# Mutations in a minibinder against a Streptomyces GPP34 family phosphoprotein

The starting design is a 63-residue minibinder with an N-terminal loop and two helices. Its target is a GPP34 family phosphoprotein from an unclassified Streptomyces.

Target sequence: MELTLAEELLLLSRNEQSGRLAAGEAVSFGVAGAVLMELALDGRIGVRDNRLVALDGGSGALAVRQAGPAAEELWKRIREQRRPRRAARWVGSARNDKAYQKVRTGLRDRGIVHAERHRVLGLFPATRWTEADPVPGVEIRDRVARAVSGGDADERTVALVLLVDASELSTRVFPRIDRRTRKDRLRKFAAGPWASEPVGEAVRAVTKGVTGALSSARAAQAANN

Starting design: GMEPIDENDPDQMKPFKAFIDGLIREYEAAIATTSDPALLEAYRRLLAEARRSMRDLDAAQRQ

Modelled complex:
Amino acid sequence: MELTLAEELLLLSRNEQSGRLAAGEAVSFGVAGAVLMELALDGRIGVRDNRLVALDGGSGALAVRQAGPAAEELWKRIREQRRPRRAARWVGSARNDKAYQKVRTGLRDRGIVHAERHRVLGLFPATRWTEADPVPGVEIRDRVARAVSGGDADERTVALVLLVDASELSTRVFPRIDRRTRKDRLRKFAAGPWASEPVGEAVRAVTKGVTGALSSARAAQAANN
Amino acid sequence: GMEPIDENDPDQMKPFKAFIDGLIREYEAAIATTSDPALLEAYRRLLAEARRSMRDLDAAQRQ
Repeated sequence: MELTLAEELLLLSRNEQSGRLAAGEAVSFGVAGAVLMELALDGRIGVRDNRLVALDGGSGALAVRQAGPAAEELWKRIREQRRPRRAARWVGSARNDKAYQKVRTGLRDRGIVHAERHRVLGLFPATRWTEADPVPGVEIRDRVARAVSGGDADERTVALVLLVDASELSTRVFPRIDRRTRKDRLRKFAAGPWASEPVGEAVRAVTKGVTGALSSARAAQAANN
Repeated sequence: GMEPIDENDPDQMKPFKAFIDGLIREYEAAIATTSDPALLEAYRRLLAEARRSMRDLDAAQRQ
């Protein structure tokens, strides 16, 4: 059973010792961005005048991999939009439409993660989410670690590494790979032959969209303080 | 109300952590001004529990 990019990113976010999924604001925008990134890799969105448009040529009728229900819903909204919007706007929209929670529910339904109930201060009922099946997360991390360390990487793995960086997860995902080595590898991916193709342009736009949406959210919070 | 707090939802966690941080500050102030030994012991217990809870919540939010 194949995982979506968003599912892979969420599993990469886990603490390896406790199994707890990351819960911060950056990962919530990152998972939303991963939903949009799936459409970019499938050729179902493109860039026109620095804004996203839906494309017909990447229809899922012949697709080998399914995008998942969150991605299909988002694609329909982009197709039906009255005005084209920047990637950051769509990342924010997907995050506000609970993309993180939808993706987490999919992983729970597959038995890969589960909810643990407890009380905070002995009073406030709360849930936290932890890995139940550790195998997919181990396999995904091995794949991205090899790519960042100089191994071959397909476009999907490159996109996932870009999302890890944009989601501020790099230290957790790559604890033994220094920042300079990681950034040098990302730069080499950016200079590769796919980078000048329409799919590369869409991937770059989504990556910047995650960073932009997160920055905008933080600026809005700072202005309100 | 009756719904559990979703620790993986930053929109719920931000005001909840602000509330707990407020409790920590109140317990610190109470400890600084309370002379009754039984009350002092109670505030110290509450403060330790609130700090532990905050550390547990922060662990999921660090990246």

The binder's loop runs along a target strand, pairing its backbone with target P125 and T127. Binder D6, E7, D9 and D11 form salt bridges with basic target residues, while both helices rest against a hydrophobic patch made of target V120, L121 and F124.

All structures and effects described here are computational predictions, evaluated at the interface rather than measured. Each mutant is built on and compared with the reference, the best design up to that point.

## 1. E49V+D56P+R62I

E49V+D56P+R62I pushes predicted binding downward. In helix 2, V49 still lies against target L121. The backbone hydrogen bonds from binder 56 to target R20 and from binder 62 to target R172 disappear: P56 only grazes R20, and I62 rests on A22 and R172. Proline may also distort the helix, but the mutations cannot be judged separately.

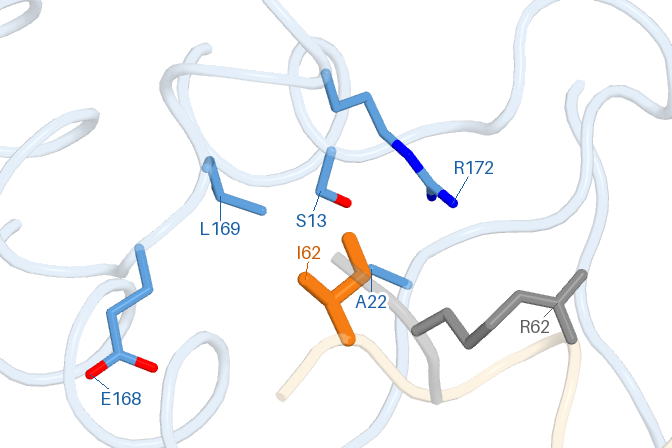
R62I near target A22 and R172, with the old side chain gray, the new one orange and target residues blue. In every panel, a dashed line is a polar contact in that particular model; the description keeps to bonds found in a majority of the models.

## 2. E7N+N8Q+K14R

E7N+N8Q+K14R appears highly detrimental to predicted binding, and the mutant cannot be placed reliably on the target. In the reference, binder E7 forms salt bridges with target R20 and R128, N8 hydrogen-bonds to target Y100 and nearby backbone, and K14 to target Q221. Losing the charge at position 7 is one plausible cause.

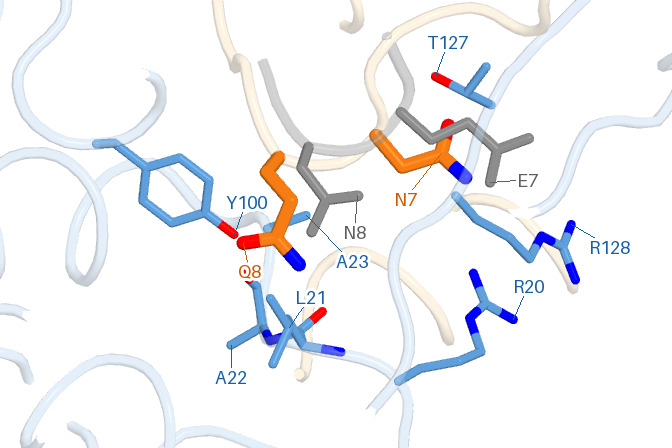
E7N and N8Q, overlaid on the reference pose, near target R20, Y100 and R128.

## 3. E7L

With E7L, the predicted affinity falls, and the binding position is again uncertain. Leucine can neither pair with target R20 and R128 nor hydrogen-bond to H118 through its side chain. This single mutation suggests that the site needs glutamate's carboxylate as well as its bulk.

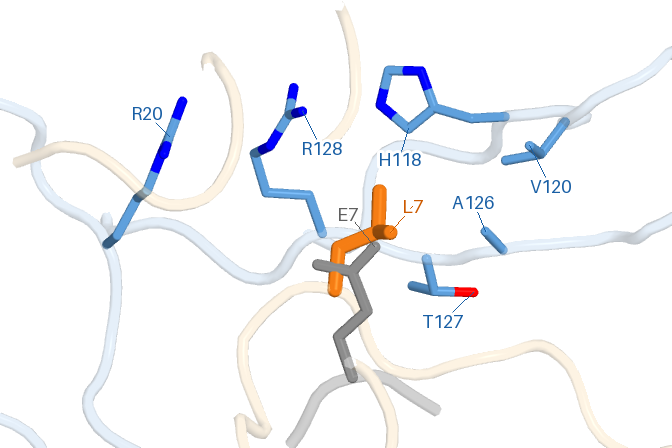
E7L beside target R20, H118 and R128.

## 4. P10K

P10K drives predicted binding down, leaving no dependable model of the complex. Binder P10, at the start of helix 1, rests on target G24 and E25. A flexible, charged lysine may cover this surface poorly, and target R95 nearby could repel it.

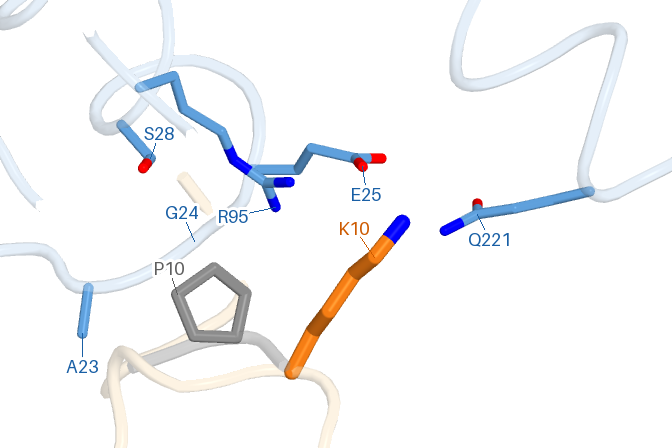
P10K near target G24, E25 and R95.

## 5. Y27F

Y27F appears beneficial to predicted binding and becomes the reference. Neither residue at this helix 1 position touches the target consistently, and binder P10 loses its contact with target G24, so the contacts do not explain the gain. Removing the hydroxyl may improve packing within the binder.

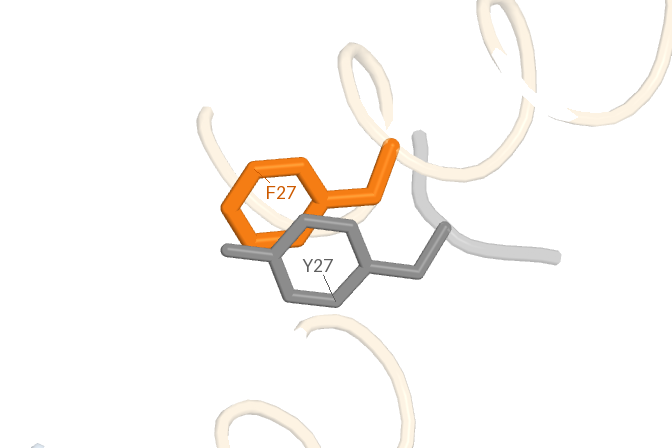
Y27F, with no target residue close enough to show.

## 6. I31V

With I31V, the predicted affinity stays about where it was, and the mutation is not kept. This helix 1 position has no stable target contact before or after shortening. Binder L57 slips off target V120 without evident cost.

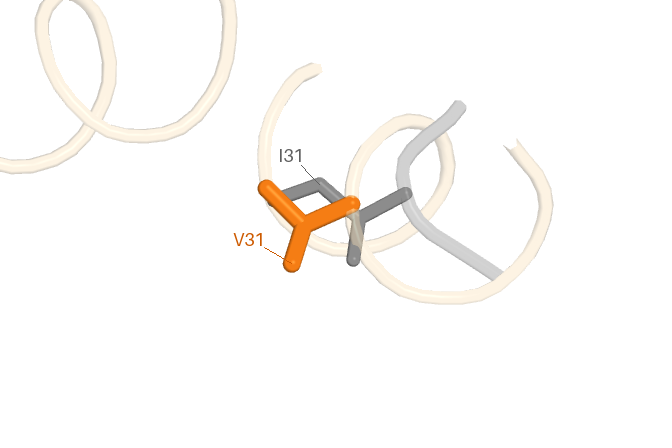
I31V, with no target residue within drawing range.

## 7. P10F

P10F pushes predicted binding upward and joins Y27F in the reference. Proline here touches only target E25, whereas phenylalanine covers G24 as well. Glycine leaves its backbone exposed, which probably suits a flat ring better than the lysine tried earlier. The gain comes despite a lost salt bridge between binder D11 and target K98.

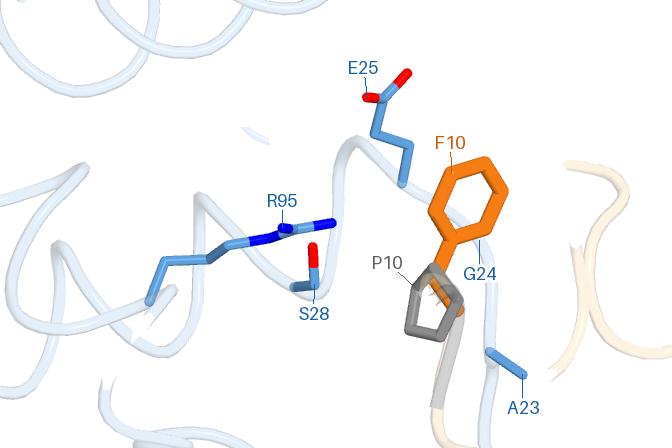
P10F beside target G24 and E25.

## 8. P4F+I5R+F16M

P4F+I5R+F16M appears very damaging to predicted binding, and no trustworthy pose emerges. In the reference, binder P4 and I5 lie along target P125 to T127, and F16 sits on target V120 and F124. Disturbing both the strand pairing and the hydrophobic patch could explain the loss, though each mutation's share is unknown.

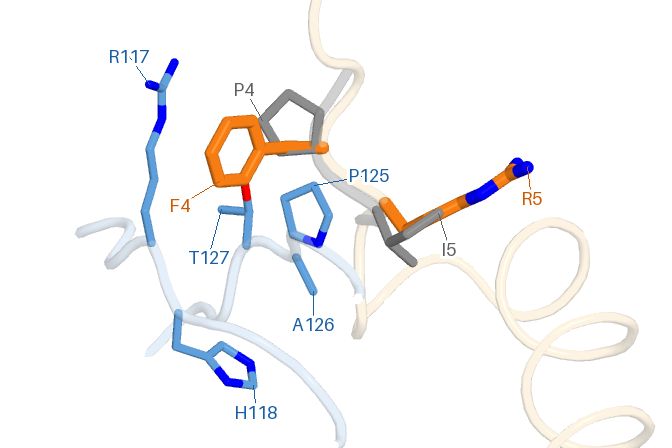
P4F and I5R along target P125, A126 and T127.

## 9. D9A

With D9A, the predicted affinity drops sharply, and the binder's placement becomes unreliable. Alanine removes the carboxylate that pairs with target K98. An aspartate just before a helix can also cap it, so D9 may both hold the target and organize the start of binder helix 1.

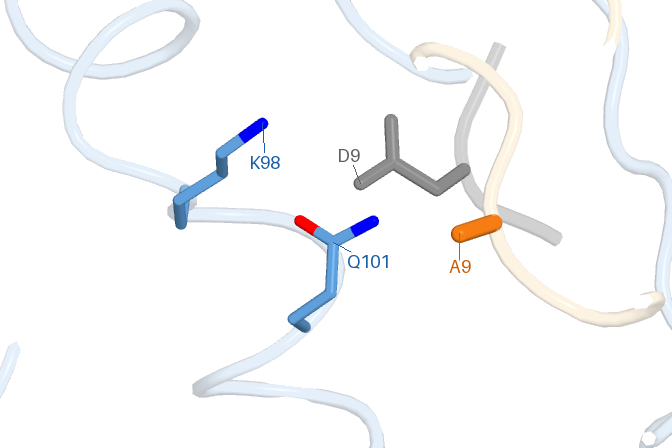
D9A, overlaid on the reference pose, near target K98 and Q101.

## 10. E7L+F19W+S53F

E7L+F19W+S53F sends predicted binding steeply downward. Binder L7 keeps its backbone pairing with target T127 but loses the polar links to R20, H118 and R128. W19 stays on target F124, and F53 presses on target V120, which serine only brushes. Binder D56 also lets go of target R20, and I20 of target L121. E7L is unfavorable alone, so it probably contributes here.

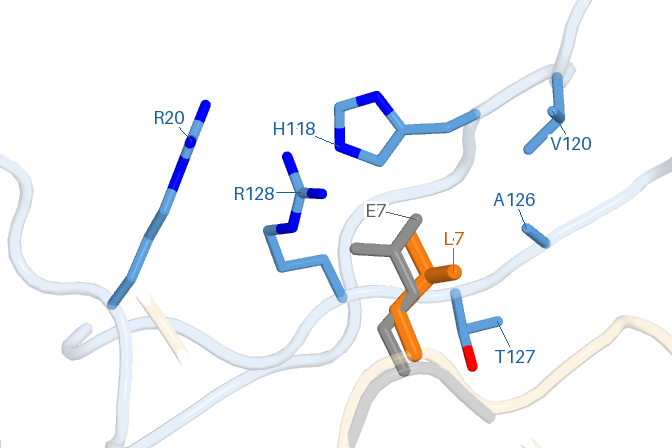
E7L near target R20, T127 and R128.

## 11. D11S+F16Y+F19L

D11S+F16Y+F19L appears strongly detrimental to predicted binding. Binder S11 gives up the salt bridge to target R95. Y16 leaves target F124 and hardly reaches V120, perhaps because its hydroxyl suits the nonpolar patch poorly, while L19 remains on F124. New contacts, including binder L23 with target F124, evidently do not offset these losses and that of the salt bridge from binder D56 to target R20.

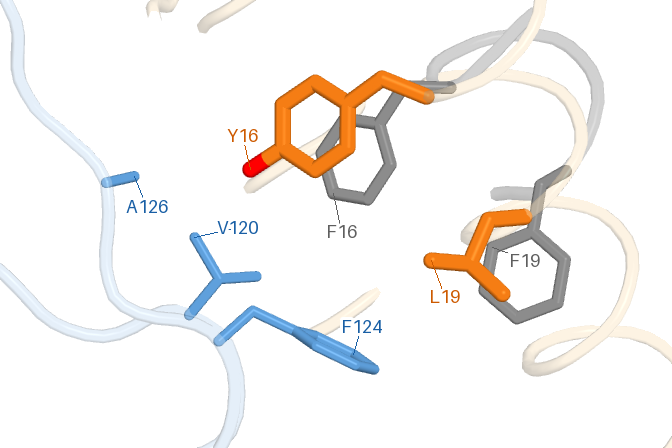
F16Y and F19L near target V120, F124 and A126.

## 12. D21E

With D21E, the predicted affinity is essentially unchanged, and the reference stands. The mutation preserves the charge at a helix 1 position that makes no lasting target contact. The backbone hydrogen bond from binder R62 to target R172 disappears, suggesting that it matters little.

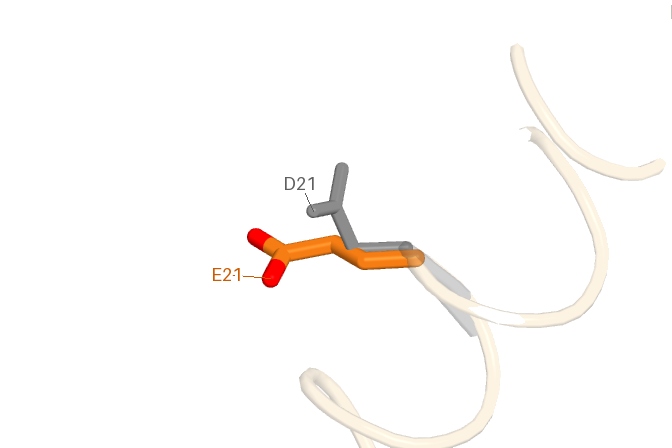
D21E, with no target residue near enough to appear.

## 13. K14R+S53H+D56Y

K14R+S53H+D56Y moves predicted binding downward. Binder R14 loses the hydrogen bond to target Q221, and H53 settles on target V120. Y56 lies against target R20 and R128 and hydrogen-bonds to the latter, but lacks aspartate's salt bridges to them. Binder E7 also loses its salt bridge to R20, so weaker charge pairing is a likely contributor.

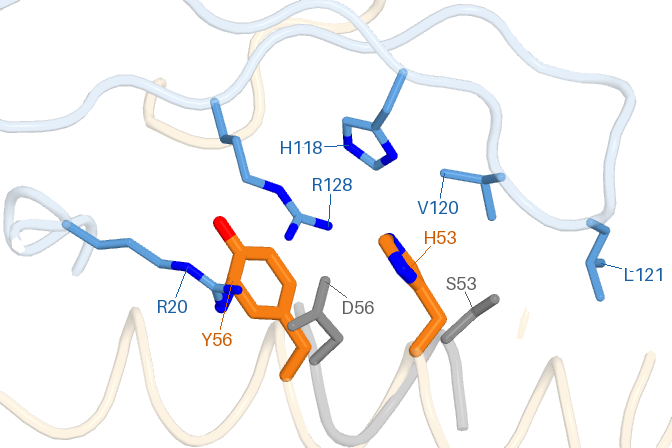
S53H and D56Y near target R20, V120 and R128.

## 14. S53V

S53V appears unfavorable for predicted binding. Valine sits more firmly than serine on target V120 and L121, and binder Q63 gains a hydrogen bond to target R172. However, binder N8 leaves target A23, and binder D56 and R62 lose backbone hydrogen bonds to the target. Added bulk at position 53 may displace helix 2, which would also fit the mutants carrying F53 and H53.

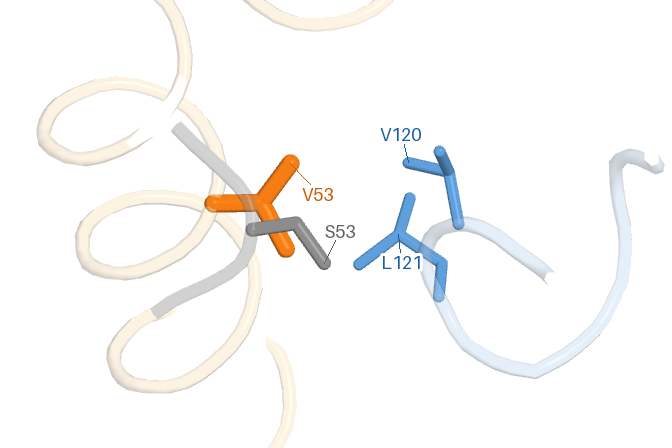
S53V beside target V120 and L121.

## 15. N8G+A29R+L57W

With N8G+A29R+L57W, the predicted affinity rises markedly, and all three mutations enter the reference. Binder W57 rests on target V120, which leucine scarcely reaches, while R29 has no consistent target contact. G8 gives up asparagine's hydrogen bonds, but its neighbors gain their own: D6 to target W129 and D9 to target Q101. Binder L23 also meets target F124. Glycine may let the loop settle while tryptophan extends the hydrophobic contact, but no mutant isolates either effect.

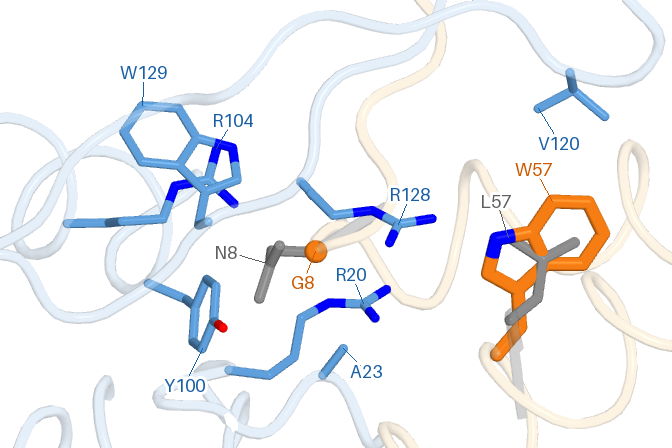
N8G and L57W near target Y100, V120 and W129.

## 16. I5L+E7P+I20L

I5L+E7P+I20L pushes predicted binding far downward. Binder L5 preserves the strand pairing, and L20, like isoleucine, makes only glancing contact. P7 has neither a carboxylate nor a backbone NH, and it loses the links to target R20, H118, T127 and R128, resting on W129 instead. Binder D6, D9 and D11 also lose polar contacts. E7P is the likeliest cause, although it is not tested alone.

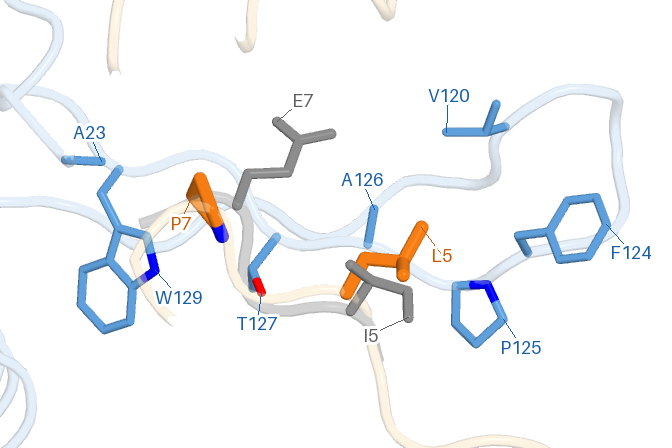
I5L and E7P near target P125, T127 and W129.

## 17. L23M

L23M appears inconsequential for predicted binding and is not kept. Methionine at this helix 1 position retains the contact with target F124 and also reaches L121. Either hydrophobic side chain seems adequate.

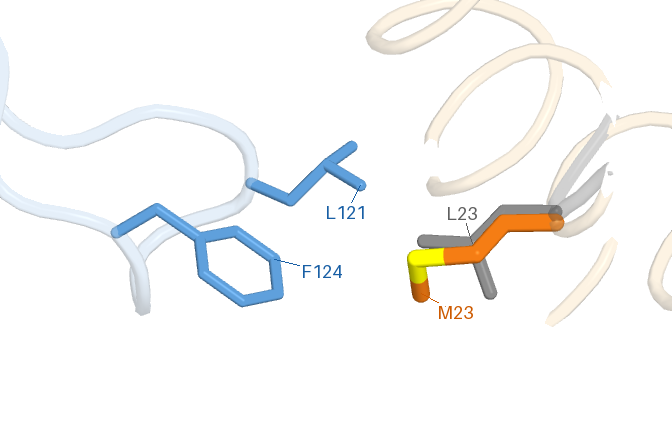
L23M beside target L121 and F124.

## Final design and target preferences

The best design is mutant 15, which carries N8G+P10F+Y27F+A29R+L57W. Its interface is modelled with confidence, and its predicted binding is far better than that of the starting design.

Final design: GMEPIDEGDFDQMKPFKAFIDGLIREFERAIATTSDPALLEAYRRLLAEARRSMRDWDAAQRQ

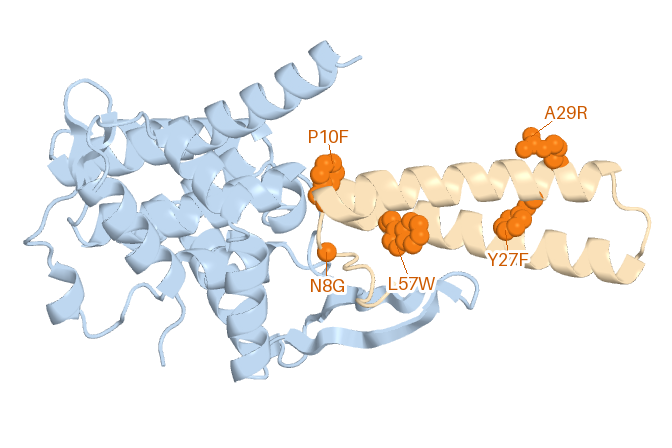
The final complex, with the target pale blue, the binder pale orange and side chains that differ from the start as orange spheres.

The predictions favor an acidic binder loop whose backbone, at positions 5 and 7, pairs with the target strand. The clearest requirements are E7, facing target R20 and R128, and D9, facing target K98. Binder D6, D11 and D56 add salt bridges to target arginines, though none is tested alone. Glycine at position 8 is compatible with this arrangement.

The models also favor nonpolar cover. Phenylalanine suits binder position 10, over target G24 and E25. Binder F16, F19, L23, F27 and W57 surround target V120, L121 and F124, with F27 reaching L121 in the final model. Positions 21, 23 and 31 tolerate the conservative changes tried.

The predictions argue against removing the charge at binder position 7 or 9, placing lysine at 10, or enlarging S53. Proline at 7 or 56 and replacements of F16 are also suspect, although they occur only alongside other mutations.